Mutating a nanobody against a Mucilaginibacter DNA primase

Target, DNA primase from Mucilaginibacter (possibly a single domain): MSSINTNVSSVQINADLVKIVSGYVLLQESRNVLKGNCPFHQDNAASFMVAPAKNIFKCFGCGKEGGPVEFMVLIKNRNITKIQ

Starting nanobody, numbered sequentially like the target: QVQLQESGGGLVQAGGSLRLSCAASGNSSNILNYGWYRQAPGKERELVAGILTLGGTTYADSVKGRFTISRDNAKNTVYLQMNSLKPEDTAVYYCAVLARSPGGGGGVRMYWGQGTQVTVSS

This is the structural model for those sequences.
Amino acid sequence: MSSINTNVSSVQINADLVKIVSGYVLLQESRNVLKGNCPFHQDNAASFMVAPAKNIFKCFGCGKEGGPVEFMVLIKNRNITKIQ
Amino acid sequence: QVQLQESGGGLVQAGGSLRLSCAASGNSSNILNYGWYRQAPGKERELVAGILTLGGTTYADSVKGRFTISRDNAKNTVYLQMNSLKPEDTAVYYCAVLARSPGGGGGVRMYWGQGTQVTVSS
């Protein structure tokens, strides 16, 4: 059972970034990281990396980085922009 | 611990169709993505199509509009429907999955099938 409570930041810190990102980005193994096309900019060079051991991402194309909280904010803004 | 069994490859004339299947077994509950890759002689392995956990799909530009990836979650099986085949589609096609390793250490690995030959004659 997940430990979701009224503190949204605490729940999101414990979230599994690899599983979340796998819903949006086709990831491939590359040594100790996972790589794919960045969902936040036009990327055909697999510039988006996830480090599973550290539970963080970084895109070497657009520079966006962070953990599950940062990814969720960025990916939700992408979807909201689509509405406008 | 994930085992992949591909089927459906073969020889087909240009313009024809094939349907590849990939059945996942073993500890398949930890699968995150499915993908089809191919490798032609003298070339590097390339992504052909992938399907995400939320159902979104992606395709190489060279196959868009001709190939369709789909998934049957009840059977842990992913398919590649290949239509309007061209001689340049000739390759060994590999099923691959991204999955968590057993043991709970957070490790994530690619697991690969043995490959199935697709040959498109002109």

The structures here were computed rather than measured, and every verdict on binding rests on an assessment of those predicted interfaces.

The first variant was L52M+T53S, in the nanobody's CDR2. Leu52 lay against target residues Gly23 through Leu26, and Thr53 hydrogen-bonded to the backbone of Ser22 and Gly23. The result was a predicted gain, and this became the baseline. Met52 kept most of the packing, while Ser53 preserved the backbone bonds and added one to the Ser22 side chain. A smaller hydroxyl-bearing residue may fit more easily here, though neither mutation was tested alone.

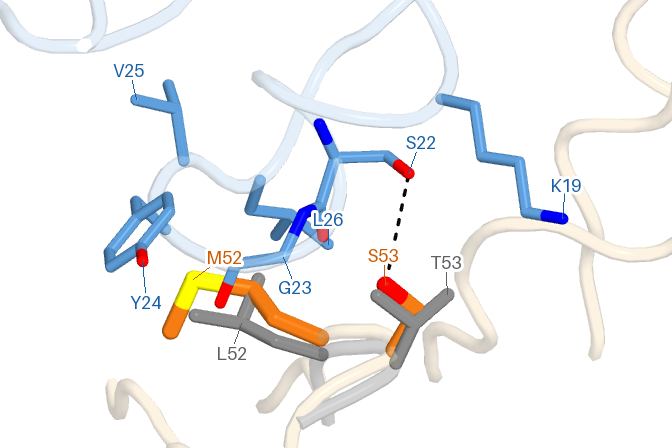
L52M+T53S beside target Ser22 through Leu26, with old side chains in gray, new ones in orange and target residues in blue. These views use one predicted model apiece and draw its polar contacts as dashes; a bond that most other predictions lack is treated as absent in the text.

Next came G50R+V108T. Gly50 in CDR2 grazed the target's Leu26, and Val108 in CDR3 rested on Val18 and Leu34. The modelled interface deteriorated sharply, leaving no reliable pose. Arginine may have been too large for the space, or threonine too polar for its hydrophobic neighbours.

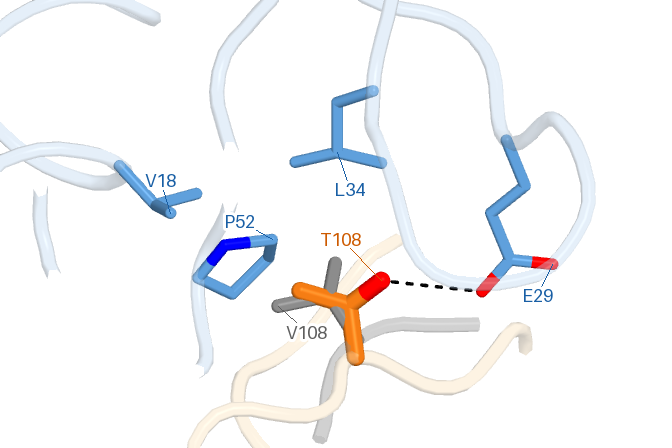
V108T near target Val18, Leu34 and Pro52.

M52T+M110Q replaced a CDR2 methionine lying on target Tyr24, Val25 and Leu26, and a CDR3 methionine that touched Gln28 and Glu29 and bonded to the latter through its backbone. The modelled interface improved, and both mutations joined the baseline. Thr52 and Gln110 each formed a new hydrogen bond to the target backbone, at Gly23 and Glu29 respectively. Satisfying those exposed groups plausibly outweighed losing the nanobody's Asn33 bond to Ser22 and its Arg109 salt bridge to Glu29.

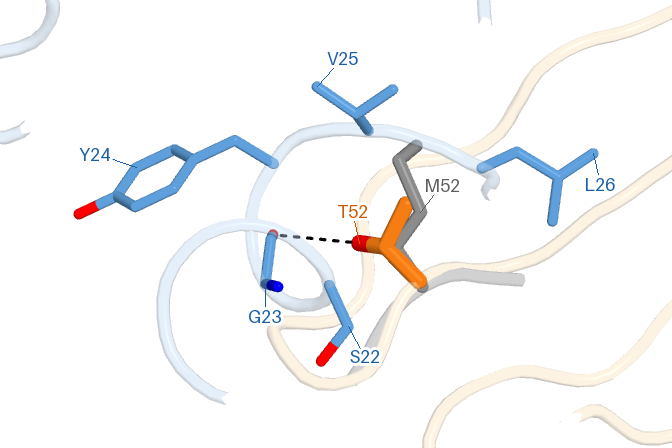
M52T alongside target Gly23, Tyr24 and Val25.

In S53Y+R100F+S101L+G105P, the serine at 53 had bonded to target Ser22 and Gly23, and CDR3's Arg100 had formed a salt bridge with Asp16. The other CDR3 positions had no lasting contact. This gave a predicted loss. Tyr53 packed on the target helix and bonded to the Lys19 backbone, but gave up the serine's bonds, while Phe100 only brushed Asp16. Losing either polar anchor could account for the decline.

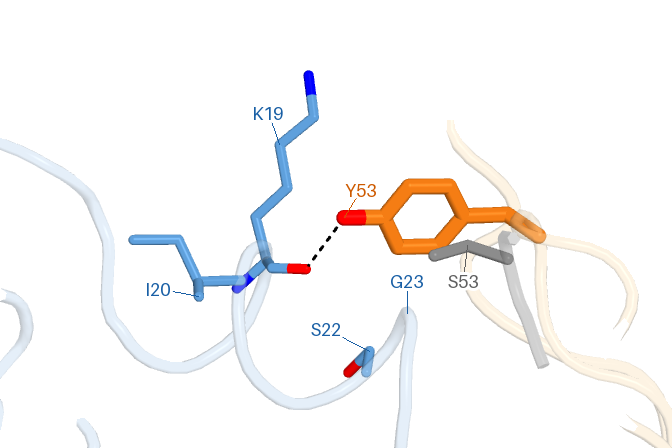
S53Y beside target Lys19, Ser22 and Gly23.

S53A+L98M removed the Ser53 hydroxyl and altered a CDR3 leucine seated on target Leu27 and Leu34. A large predicted loss followed. Ala53 retained only the main-chain bond to Ser22, and Met98 shifted from Leu27 toward Gln28 and Glu29 while keeping Leu34. Both the missing hydroxyl and the displaced hydrophobic packing may have mattered.

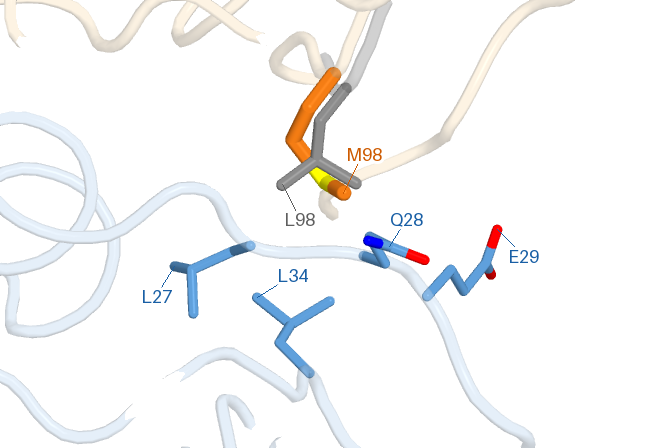
L98M among target Leu27, Gln28, Glu29 and Leu34.

The variant N33S+G104N changed CDR1's Asn33, which touched target Leu26 and bonded to the Leu27 backbone, along with a CDR3 glycine that had no steady partner. The modelled interface deteriorated badly, and the nanobody docked differently. Ser33 kept both contacts and added a bond to Gln28, so the local contacts did not explain the result.

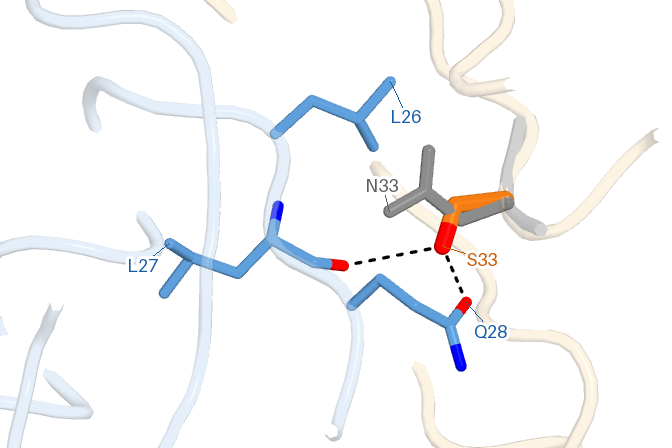
N33S near target Leu26, Leu27 and Gln28, with the old binder laid onto the new pose.

G50E+R100T paired the glycine next to target Leu26 with the arginine that bridged to Asp16. The predicted loss was severe, and no dependable pose emerged. Glutamate would put bulk and charge beside a hydrophobic residue, while threonine could not supply the salt bridge.

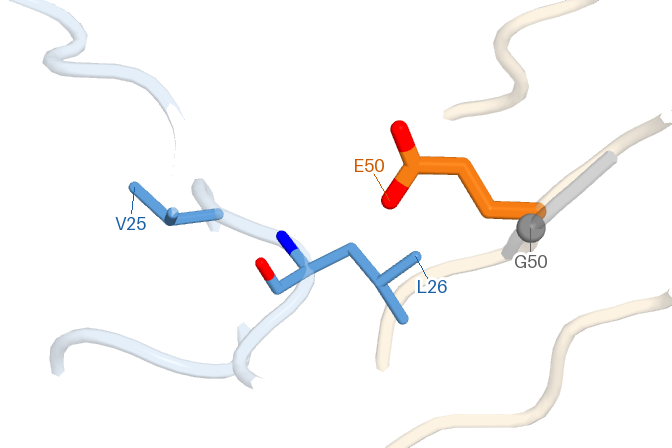
G50E next to target Val25 and Leu26.

L32V+N33P lay within CDR1, where Leu32 lightly touched target Val18, Lys19 and Ser22, and Asn33 held Leu26 and Leu27. Here the modelled interface deteriorated. Both new residues packed on Ser22, and the contacts from position 33 to Leu26 and Leu27 disappeared. Proline has no side-chain hydrogen-bond donor, which probably contributed.

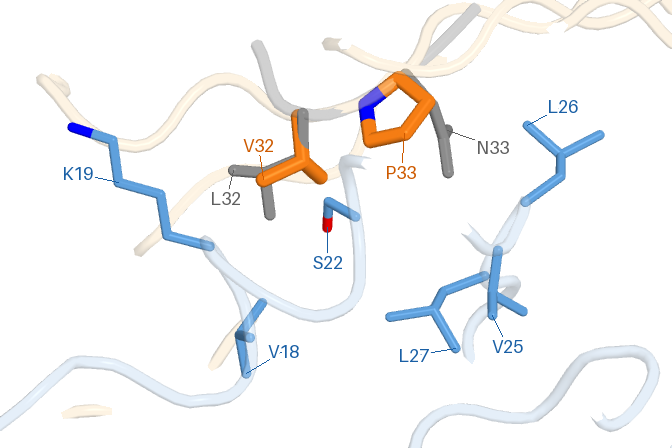
L32V+N33P near target Ser22, Leu26 and Leu27.

L32F+T52N+S53N+L98M altered the light CDR1 contact with the target helix, the CDR2 bonds to Ser22 and Gly23, and the CDR3 packing on Leu27 and Leu34. It brought a large predicted loss, without a trustworthy pose. Disturbing all three loops may have been too much, and no single cause could be picked out.

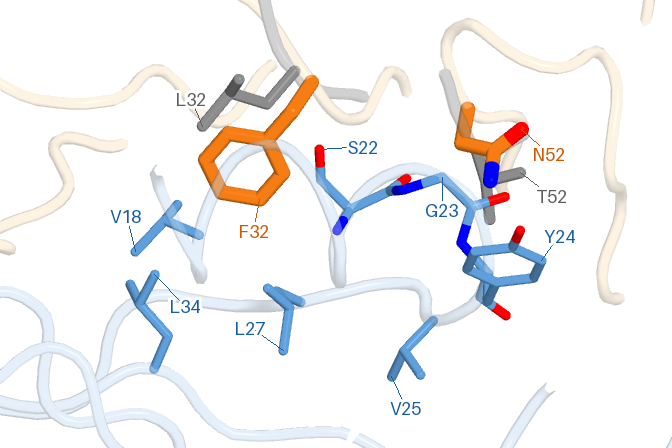
T52N and L32F near target Val18, Ser22 and Gly23, with the variant laid onto the earlier design's pose.

With L32R+T52G, the mutations fell on the leucine skimming the target helix and the threonine that bonded to Gly23 and touched Val25. The modelled interface deteriorated steeply, and the placement became uncertain. Glycine would remove the threonine's side-chain contacts, and arginine might be repelled by the target's Lys19.

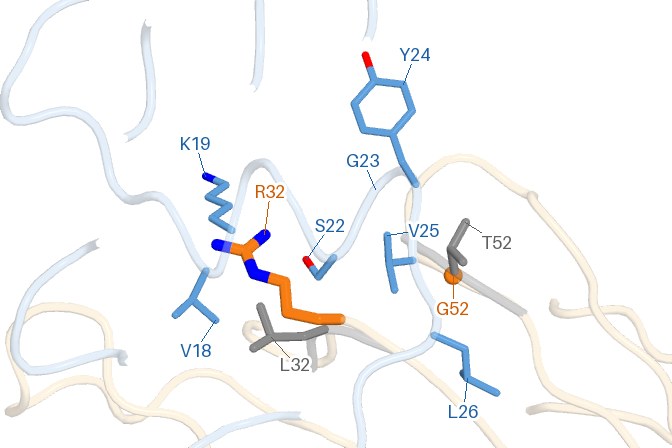
T52G and L32R near target Lys19, Gly23 and Val25, with the variant laid onto the earlier design's pose.

L32I+G50N involved residues with only glancing contacts, Leu32 at the target helix and Gly50 at Leu26. The outcome was a large predicted loss, with no credible pose. Isoleucine was a conservative swap, so suspicion fell on position 50. Positive, negative and neutral replacements had all accompanied the same collapse, suggesting a lack of room, although each came with another mutation.

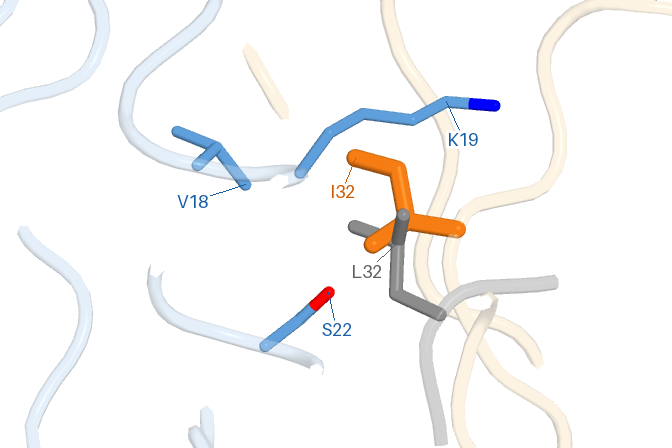
L32I beside target Val18, Lys19 and Ser22.

The next variant was I51F+T52Q+R100N+V108Y. In CDR2, Ile51 grazed target Leu26 and Thr52 bonded to Gly23; in CDR3, Arg100 paired with Asp16 and Val108 touched Leu34. A predicted loss resulted. Phe51 stayed peripheral, Gln52 bonded to the Tyr24 backbone instead, and Asn100 lost contact. Tyr108 left Leu34 for Val18 and a hydrogen bond to Asp16, perhaps a poor substitute for the charge pair.

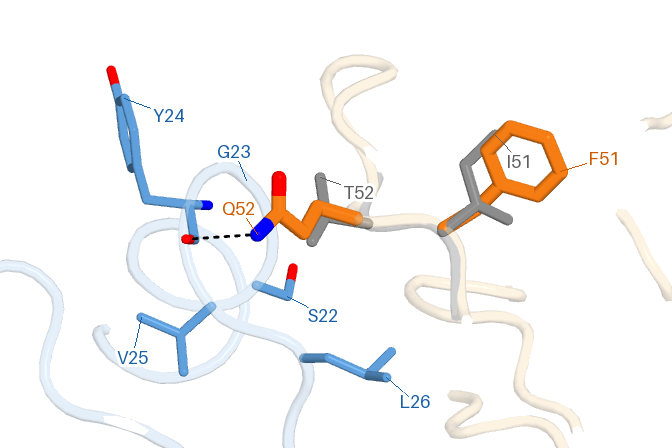
I51F+T52Q along target Gly23 through Leu26.

N30I+T52N+R100F+Q110E combined a CDR1 position lacking steady contact with residues that held target Gly23, Asp16 and Glu29, respectively. The modelled interface deteriorated greatly, and no pose was convincing. Besides removing the Asp16 salt bridge, these mutations would place a negative charge beside Glu29, a likely source of repulsion.

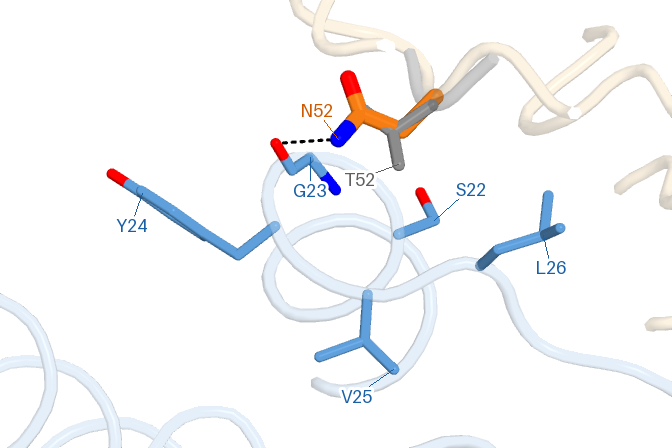
T52N near target Gly23, Tyr24 and Val25.

In G56I+P102T+G107M+V108P, only Val108 had a regular target partner, Leu34. Gly56 in CDR2 and Pro102 and Gly107 in CDR3 had none. This produced a predicted gain, and all four mutations entered the baseline. Ile56 packed on target Tyr24, Met107 spread across Asn32, Val33, Leu34 and Pro52, and Pro108 touched Leu34 and Pro52. Thr102 stayed clear. Covering more hydrophobic surface while sparing the polar anchors was the likely benefit, and proline may also have stiffened the loop.

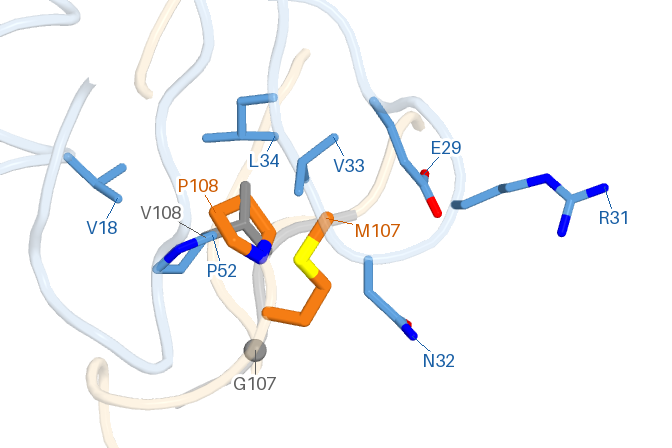
G107M+V108P against target Asn32, Val33, Leu34 and Pro52.

N30E+G104R introduced charges in CDR1 and CDR3, at positions with no persistent target contact. The prediction was essentially unchanged, so the baseline stayed. Glu30 formed a salt bridge with target Lys19, while Arg104 found no partner. A charge pair at an exposed edge may barely repay the cost of shedding water.

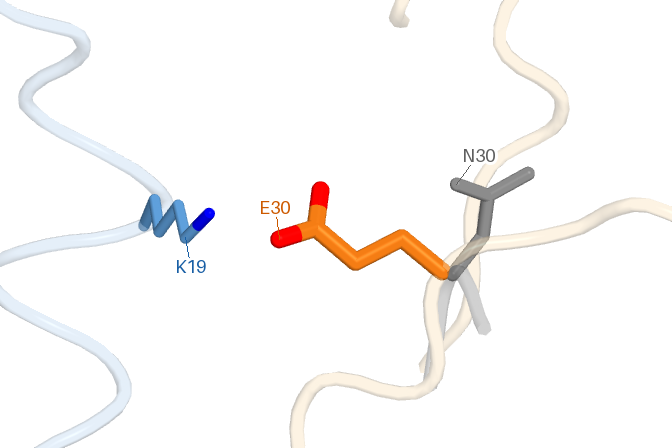
N30E beside target Lys19.

T52I+S53R replaced the CDR2 hydroxyl residues that bonded to the target backbone at Ser22 and Gly23, with Thr52 also touching Val25 and Leu26. The predicted loss was large, and the pose changed. Ile52 ended up on target Glu70 and Val73, and Arg53 had no stable contact. Leucine and methionine had both been accommodated at 52, so the long, charged arginine seemed the likelier disruption.

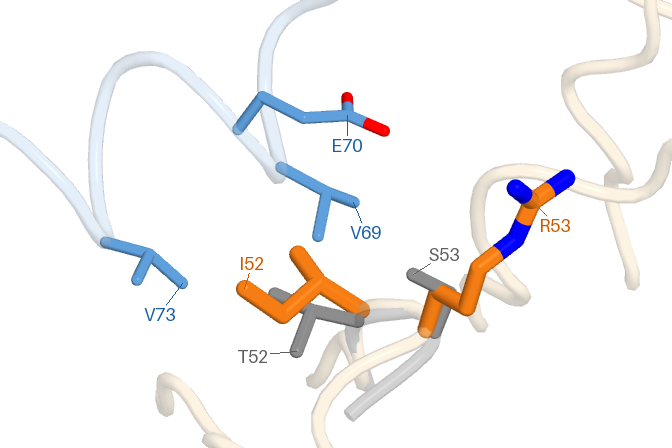
T52I+S53R with target Val69, Glu70 and Val73, the old binder laid onto the new pose.

L54Q+M107N put amides in place of CDR2's Leu54, which lay on target Gly23 and Tyr24, and CDR3's Met107, which covered Asn32 through Leu34 and Pro52. The modelled interface deteriorated. Gln54 lost Tyr24, and Asn107 only skimmed Pro52 and Ala53. This fitted the idea that these patches favored nonpolar side chains.

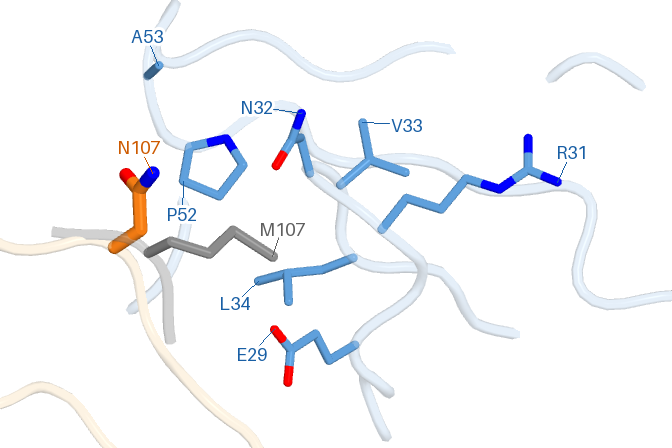
M107N near target Val33, Leu34, Pro52 and Ala53.

The best design overall was the baseline left by G56I+P102T+G107M+V108P, which also carried T53S, M110Q and Thr52, reached by way of methionine. Its interface was confidently modelled and represented a large predicted gain over the start.

Final nanobody: QVQLQESGGGLVQAGGSLRLSCAASGNSSNILNYGWYRQAPGKERELVAGITSLGITTYADSVKGRFTISRDNAKNTVYLQMNSLKPEDTAVYYCAVLARSTGGGGMPRQYWGQGTQVTVSS

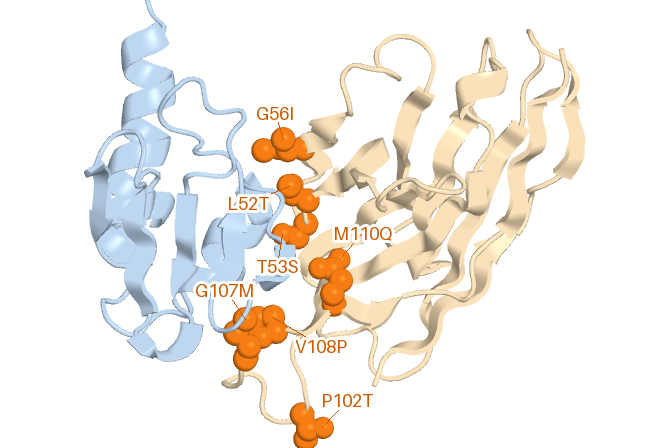
The final complex, with the target in pale blue, the nanobody in pale orange and side chains that differ from the start as orange spheres.

The predictions favored a binder that hydrogen-bonded to the target's exposed backbone and covered the hydrophobic surface nearby. Small hydroxyl residues, the nanobody's Thr52 and Ser53, suited the helix end at Ser22 and Gly23, while Asn33 bonded to Leu27 and the Gln110 backbone to Glu29. Nonpolar side chains suited the patches around them: Leu54 and Ile56 on target Tyr24, framework Leu47 on Leu26, Leu98 on Leu27 and Leu34, and Met107 and Pro108 on Leu34 and Pro52. Arg100 and Arg109 complemented the acidic Asp16 and Glu29 in the final model, and framework Tyr37 bonded to Gln28.

The predictions argued against adding a side chain at nanobody position 50, removing the hydroxyl or adding much bulk at 53, replacing Asn33, Leu98 or Arg100, putting an acid at 110, or making 54 and 107 polar. Since mutations always came in combination, these preferences remained inferences, firmest where they recurred, as with keeping Gly50, Ser53 and Arg100.